Client: The target is YjaB, a putative bacterial N-acetyltransferase. Its sequence is: MIRKFETRDTESIVDVWLSASKLAHPFLSDSFLKKETDNVRNLYLPNAETWVADVDGSVVGFIALLGNEVGGLFVDPHFHGRKLGKALVDQAVSLHGLIELEVFKHNKIGRKFYARYGFEKISEGYNDMSEQFVLRLRYSA

The starting design, a 65-residue minibinder, is: MSEERFEELAARLNELSRRYREYRALRKVLGRDNEEVERMIAYLRREMRDTFRSLPGSPLWKGPQ

Backbone model:
Amino acid sequence: MIRKFETRDTESIVDVWLSASKLAHPFLSDSFLKKETDNVRNLYLPNAETWVADVDGSVVGFIALLGNEVGGLFVDPHFHGRKLGKALVDQAVSLHGLIELEVFKHNKIGRKFYARYGFEKISEGYNDMSEQFVLRLRYSA
Amino acid sequence: MSEERFEELAARLNELSRRYREYRALRKVLGRDNEEVERMIAYLRREMRDTFRSLPGSPLWKGPQ
């Protein structure tokens, strides 16, 4: 079930984010990821419109939107293959019509998912802070 | 990124998000035909995107499905 984020979901979201980030972003250090958990709790979640995938009372995925920008899309790796990522993106598309995001060029899992969903690459750039190339993607319903 | 720069961006994102929520609520009451409200929503969306993109963690939010 896709439902709106509630404050009680915060630690579940942090856990999903960490688990999925370790899989998707092996090029980033564990110390950097742990430091970013405070930003997830205290900056990103309070400012995002967030929807969660709730499977039998457990939050196993989420999509966080900053306006029509997908700030984050993460599914617990143990729940991959159940189309939860698609369901989360469908919710964002239903609400906003046009959505955009950036994905690390080296994030093979994310790029494969977005291509299958129907996102189009509109540009490529370099993020100085992470020292990674990023692709800007767009989907219009 | 310096701690000072991070705090500036964080404060800006908090302010933009607050205003965005206010205008979204206003649109709910007034409908989607109000040009001033729609212009402000579009502006706030763009500013939030640009502010978020300047934060060090923004690429980390772009994960897998």
């Amino acid at each position: 079930m896709i439902r709106k984020f509630e404050t009680r979901d915060t630690e579940s979201i942090v856990d999903v984010w960490l688990s999925a980030s370790k899989l998707a972003h092996p090029f980033l250090s564990d110390s950097f990821l742990k430091k970013e958990t405070d930003n997830v709790r205290n900056l990103y979640l309070p400012n995002a419109e967030t929807w969660v995938a709730d499977v039998d009372g457990s939050v196993v995925g989420f999509i966080a939107l900053l306006g029509n920008e997908v700030g984050g899309l993460f599914v617990d790796p143990h729940f991959h293959g159940r189309k939860l990522g698609k369901a989360l993106v469908d919710q964002a598309v239903s609400l906003h019509g046009l959505i955009e995001l950036e994905v690390f060029k080296h994030n093979k899992i994310g790029r494969k998912f977005y291509a299958r969903y129907g996102f189009e690459k509109i540009s490529e750039g370099y993020n100085d802070m992470s020292e990674q190339f990023v692709l800007r993607l767009r989907y219009s319903a | 990124m310096s701690e000072e720069r991070f705090e500036e961006l964080a404060a800006r994102l908090n302010e933009l998000s607050r205003r965005y929520r206010e205008y979204r609520a206003l649109r709910k009451v007034l409908g989607r035909d109000n040009e001033e409200v729609e212009r402000m929503i579009a502006y706030l969306r763009r500013e939030m995107r640009d502010t978020f993109r300047s934060l060090p963690g923004s690429p980390l939010w772009k994960g897998p499905q």

What is the site like?

Consultant: It spans target strands, helices and loops, mixing aromatic residues such as Trp17, Tyr44 and Phe74 with polar ones such as Asn47 and Glu102. All structures and binding changes here are computed, and none is confirmed by measurement. Each design is compared with the incumbent, the best binder so far.

Client: What is the verdict on p.Arg45Trp: tighter, looser or the same binding?

Consultant: About the same, by prediction. Binder position 45 lies in helix 2, but neither version docks reliably, so there are no contacts to interpret. The start remains the incumbent.

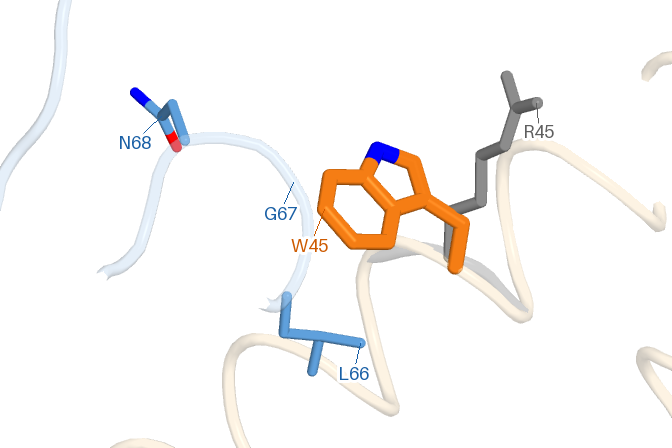
The p.Arg45Trp overlay near target Leu66, Gly67 and Asn68, with the old side chain gray, the new one orange and target residues blue. The close-ups each come from a single predicted structure, whose polar contacts are dashed; only those that persist from model to model count as bonds in the text.

Client: What does p.Phe6Asn do to affinity?

Consultant: Nothing meaningful; predicted affinity holds steady. An aromatic ring in binder helix 1 becomes a small amide, and the binder's placement stays uncertain.

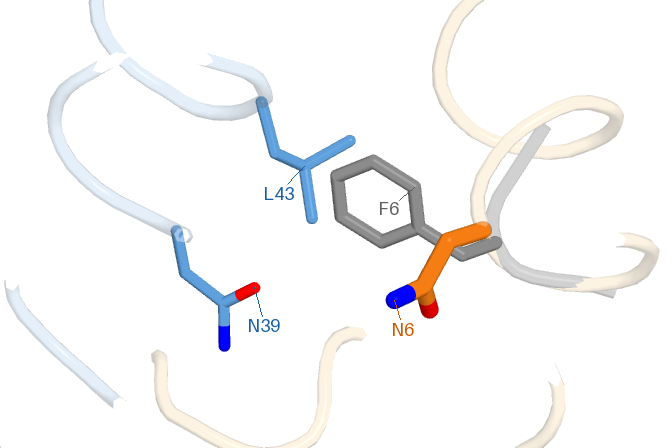
The p.Phe6Asn overlay near target Asn39 and Leu43.

Client: Is p.Phe6Ala an upgrade or a downgrade?

Consultant: Neither; it is modelled as a sideways move. Trimming the same side chain to a methyl also leaves the docking unresolved, so these designs say little about what the ring contributes.

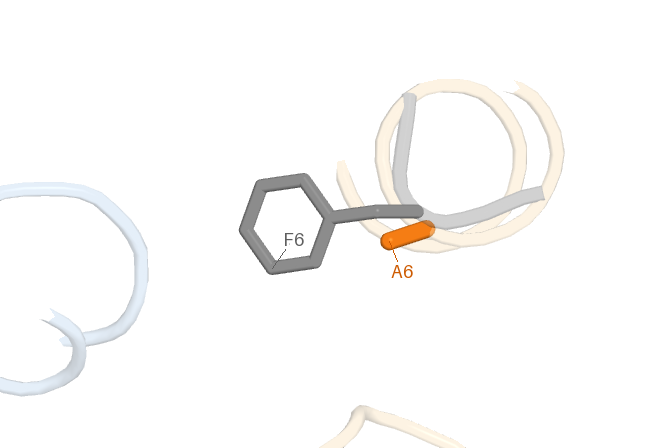
The p.Phe6Ala overlay, with no target residue near enough to draw.

Client: Is binding tighter, looser or the same with p.Pro59Gln?

Consultant: Far tighter, as predicted, and this becomes the incumbent. The binder now has a well-defined placement, with its Gln59 in helix 3 resting against target Met129 and Ser130 and hydrogen-bonding to the serine. Proline restricts the backbone and lacks an amide hydrogen, so removing it may help this helix form, besides allowing the new contacts.

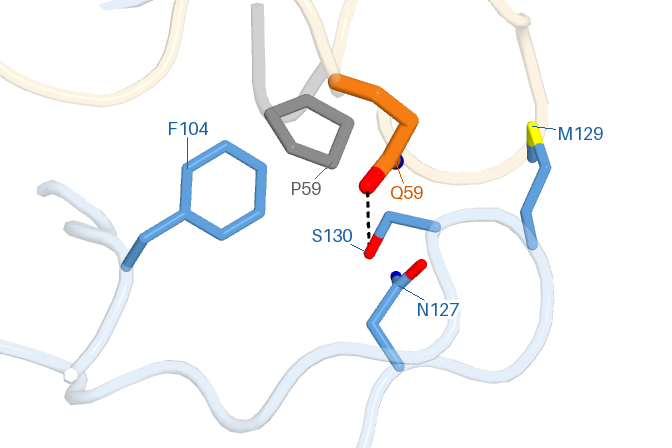
The p.Pro59Gln site with target Phe104, Asn127, Met129 and Ser130.

Client: How does p.Tyr20Ser affect affinity?

Consultant: It lowers predicted affinity sharply. Binder Tyr20 in helix 1 lies against target Gly67, whereas the serine design has no dependable placement. Glycine leaves backbone exposed for a broad ring to cover, and serine is probably too short to reach it.

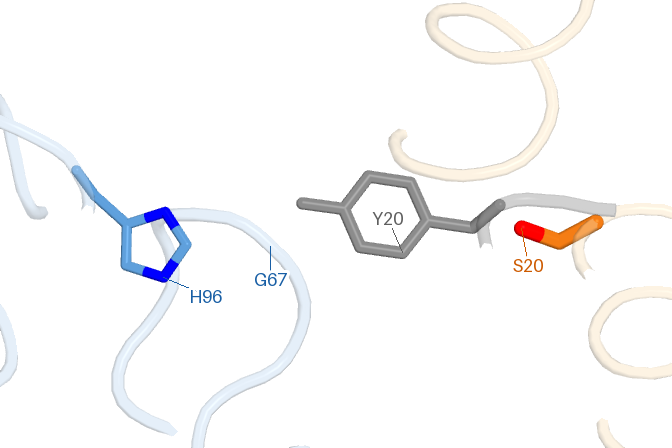
The p.Tyr20Ser site with target Gly67 and His96.

Client: Would you call p.Asn14Met an upgrade or a downgrade?

Consultant: A predicted downgrade. Binder Asn14 in helix 1 hydrogen-bonds to target Asn47; methionine touches target Leu43 and Asn47 without that bond. Binder Leu13 also loses contact with that asparagine, and binder Ser17 shifts its bond to the asparagine's backbone. The target's amide seems to prefer a polar partner.

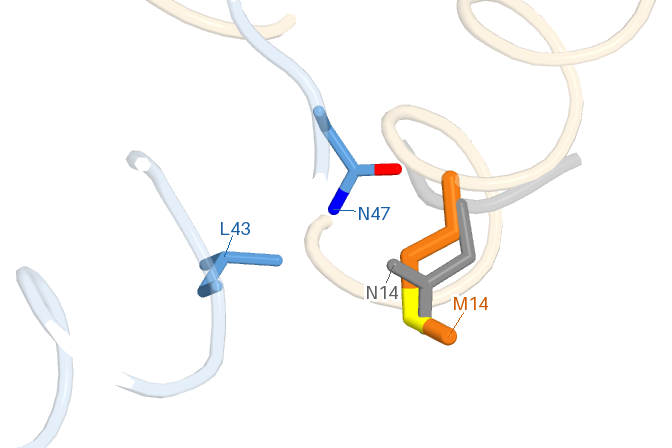
The p.Asn14Met site with target Leu43 and Asn47.

Client: Your verdict on p.Leu13Lys?

Consultant: Much looser binding is expected. Binder Leu13 in helix 1 nestles against target Leu43 and Asn47, and with lysine no reliable complex emerges. Burying a charge beside the target's leucine is the likely cost.

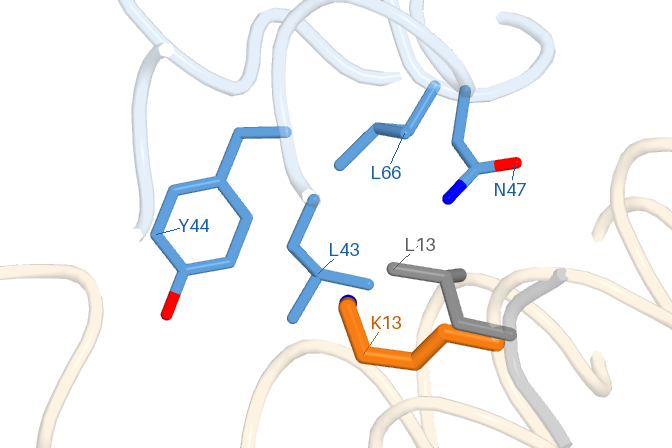
The p.Leu13Lys overlay near target Leu43, Tyr44, Asn47 and Leu66.

Client: What happens to affinity with p.Met48Arg?

Consultant: Computed affinity falls. Binder Met48 in helix 2 only grazes target Leu66 and Gly67. Arginine gains a hydrogen bond to the backbone of target Asn47, but binder Ser17, Tyr20 and Arg45 lose their packing against target Asn47, Gly67 and Asn68, respectively. The bond apparently does not repay that disturbance.

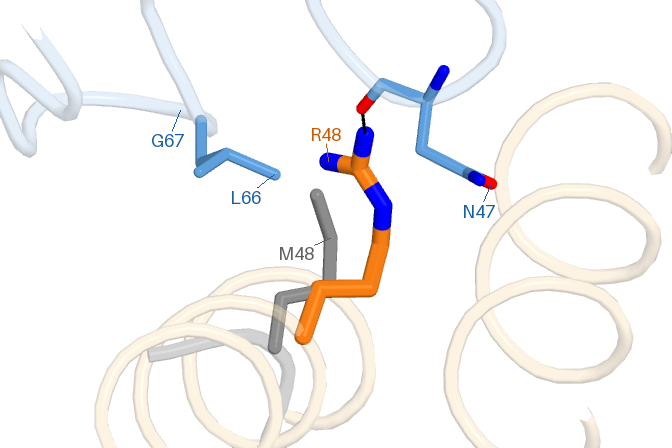
The p.Met48Arg site with target Asn47, Leu66 and Gly67.

Client: Is p.Ala10Leu a step up or down?

Consultant: A large step down in predicted binding. Binder Ala10 in helix 1 sits against target Leu43, and leucine leaves the docking uncertain. The space probably fits a methyl and little more, even when the replacement is hydrophobic.

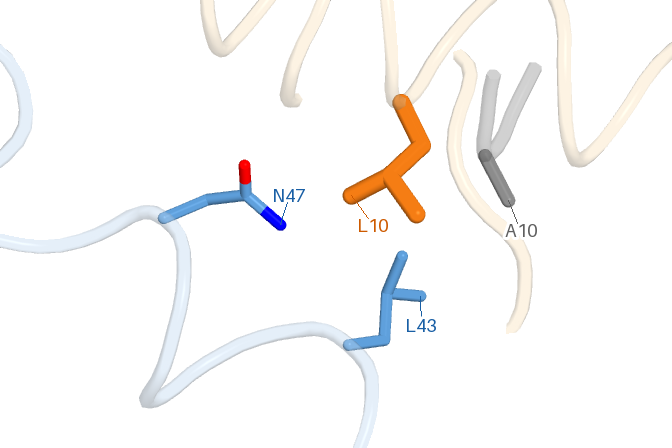
The p.Ala10Leu site with target Leu43 and Asn47.

Client: Tighter, looser or unchanged with p.Leu55Tyr?

Consultant: Far looser in the model. Binder Leu55, in the loop before helix 3, touches target Leu43. Tyrosine keeps that contact, adds target Asn39 and Tyr44, and hydrogen-bonds to target Glu36 and Asn39. However, binder Ala10 parts from target Leu43, and the bonds from binder Asn14 and Ser17 to target Asn47 rearrange. The larger ring may win its contacts by unseating helix 1.

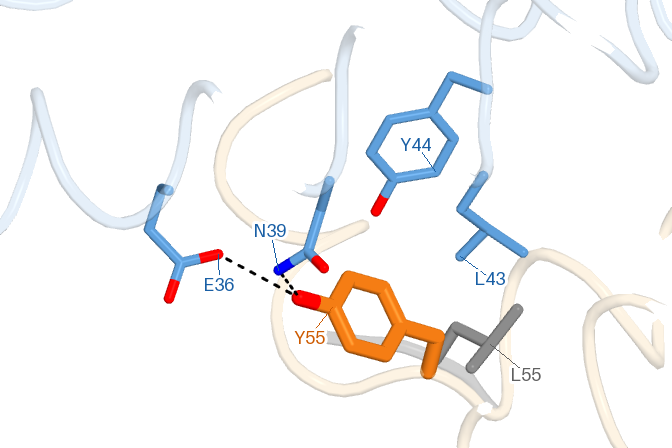
The p.Leu55Tyr site with target Glu36, Asn39, Leu43 and Tyr44.

Client: What does p.Arg53Trp do to affinity?

Consultant: It raises predicted affinity, giving a new incumbent. Binder Arg53 in helix 2 forms a salt bridge with target Glu102 but sits near the like-charged target Arg136. Tryptophan lies against target Gly71 and Glu102 and hydrogen-bonds to target Glu69. Covering the strands while removing repulsion plausibly outweighs the lost salt bridge, though contacts along the binder's tail shift too.

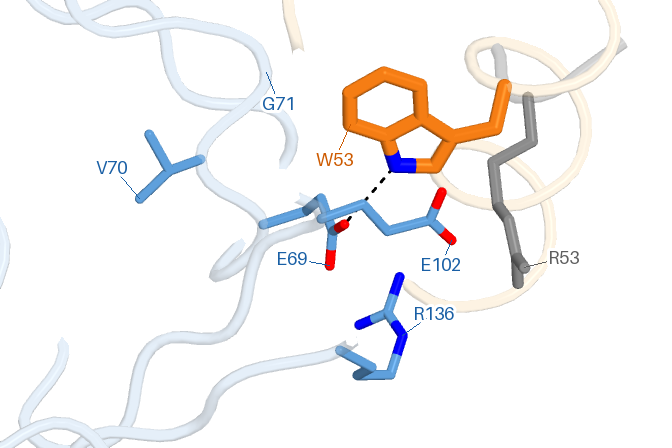
The p.Arg53Trp site with target Glu69, Gly71, Glu102 and Arg136.

Client: Are p.Ser58Ala and p.Leu60Tyr together an upgrade or a downgrade?

Consultant: A predicted upgrade, and both helix 3 substitutions carry forward. Binder position 58 just brushes target Tyr44 either way. Binder Leu60 contacts target Trp17, His25, Leu28 and Glu36; tyrosine meets target His25, Phe27, Leu28 and Phe32, and its backbone hydrogen-bonds to the histidine. Binder Gly63 also gains a backbone bond with target Glu102. Tyrosine may suit those aromatic neighbours and alanine may steady the helix, but their effects cannot be separated.

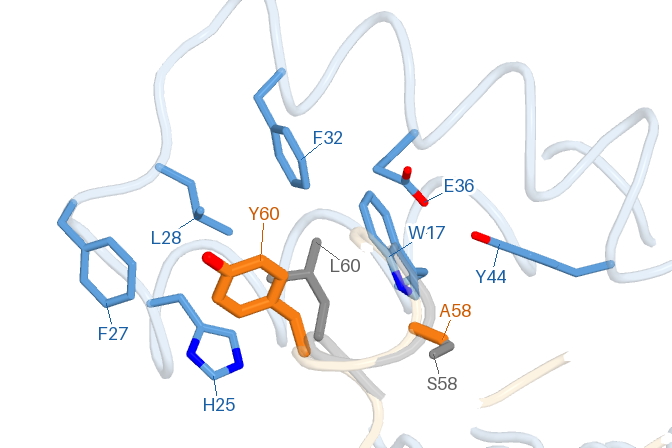
The p.Ser58Ala and p.Leu60Tyr sites with target His25, Phe27, Leu28, Phe32 and Tyr44.

Client: What is the verdict on p.Gln59Phe?

Consultant: Far looser, by prediction. The ring trades glutamine's contacts with target Met129 and Ser130 for target Glu102, Phe104, Asn127 and Val134. Binder Lys62 loses its salt bridge to target Glu102, binder Tyr60 its bond to target His25, and binder Trp53 its contact with target Gly71. The added bulk seems to displace its neighbours.

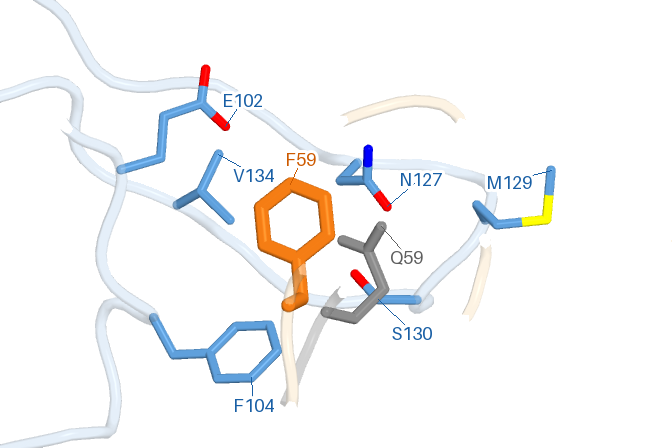
The p.Gln59Phe site with target Glu102, Phe104, Met129 and Ser130.

Client: How does affinity respond to p.Pro56Ile?

Consultant: It drops steeply in the model. Binder Pro56 touches target Met129, while the isoleucine design cannot be placed with confidence. This proline begins helix 3, where its rigidity may set the turn. Proline often suits a helix's start better than positions further in, such as binder position 59.

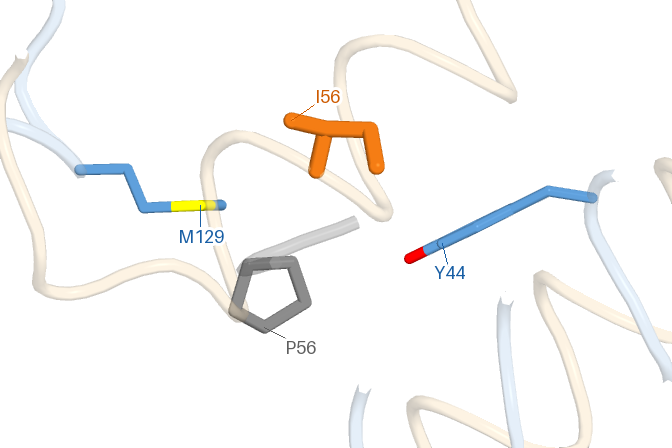
The p.Pro56Ile overlay near target Tyr44 and Met129.

Client: Upgrade or downgrade for p.Ser17Thr?

Consultant: A computed upgrade, and it becomes the incumbent. At this helix 1 position, both side chains touch and hydrogen-bond to target Asn47. With threonine, binder Arg21 gains a bond to the backbone of target Pro46, and binder Met48 settles against target Leu66. The extra methyl may improve the seating while the hydroxyl keeps its role.

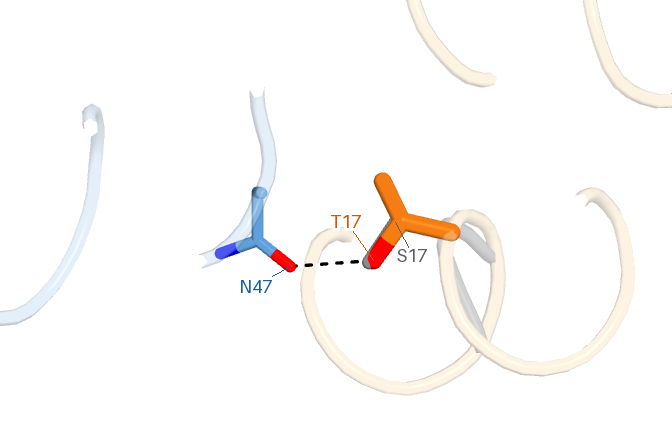
The p.Ser17Thr site with target Asn47.

Client: Does p.Ala58Trp tighten binding, loosen it or leave it alone?

Consultant: It is expected to loosen it greatly. Where alanine skims target Tyr44, tryptophan presses against target Tyr44, Leu66 and Gly71. Yet binder Pro56 and Gln59 lose target Met129, and binder Gly63 loses its backbone bond with target Glu102. The ring probably wedges helix 3 out of position.

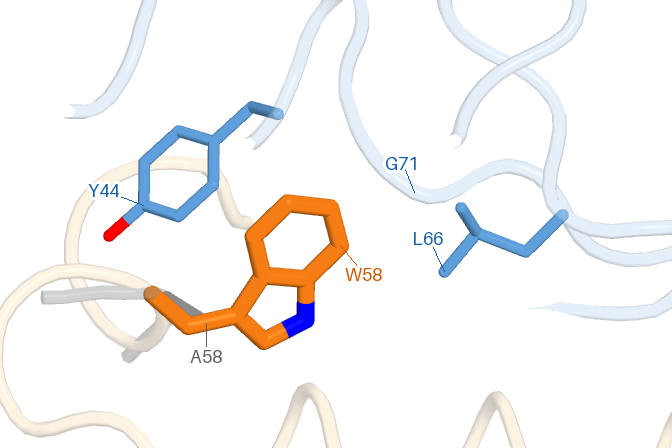
The p.Ala58Trp site with target Tyr44, Leu66 and Gly71.

Client: What does p.Trp61Phe do to affinity?

Consultant: It lowers predicted affinity. Binder Trp61 in helix 3 sits among target Trp17, Tyr44, Phe62, Gly71, Gly72 and Phe74. Phenylalanine picks up target Val40 and Ala64 but loses target Trp17 and Phe74, and binder Tyr60 loses its bond to target His25. The smaller ring seems unable to span this aromatic pocket.

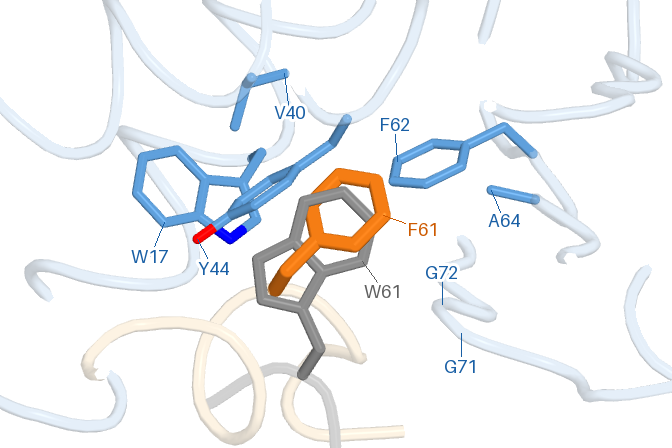
The p.Trp61Phe site with target Trp17, Val40, Tyr44, Phe62 and Ala64.

Client: Which design comes out best overall?

Consultant: The one combining p.Ser17Thr, p.Arg53Trp, p.Ser58Ala, p.Pro59Gln and p.Leu60Tyr, predicted to bind far better than the start. Its sequence is: MSEERFEELAARLNELTRRYREYRALRKVLGRDNEEVERMIAYLRREMRDTFWSLPGAQYWKGPQ

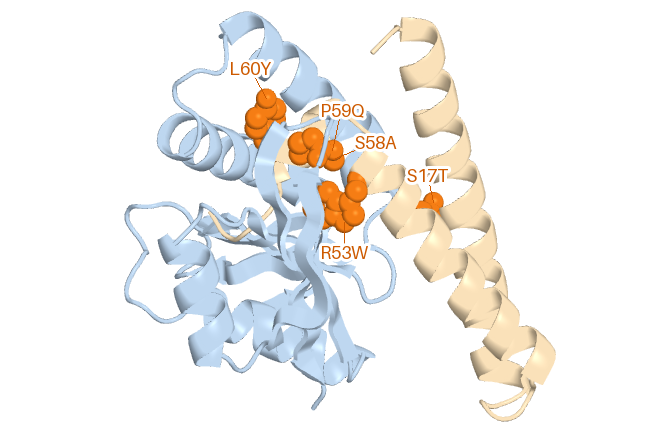
The whole final complex, with the target pale blue, the binder pale orange and side chains differing from the start as orange spheres.

Client: So what does this target want from a binder?

Consultant: The predictions favor aromatics in particular places: binder Trp61 in the pocket between target Trp17 and Phe74, binder Trp53 over target Gly71 and Glu102, and binder Tyr20 against target Gly67. Binder Tyr60, beside target Phe27 and Phe32, is favored together with a small Ala58. Near target Met129, they favor proline at binder position 56 and glutamine at 59.

Along helix 1, they favor a small Ala10 and a nonpolar Leu13 on the binder facing target Leu43, with binder Asn14 and Thr17 offering hydrogen bonds to target Asn47.

They disfavor positive charge at binder positions 13, 48 and 53, extra bulk at 10, 55, 58 and 59, proline at 59, and smaller side chains at 20 and 61. Several substitutions gain local contacts yet weaken predicted binding, so judge each by what its neighbours lose as well.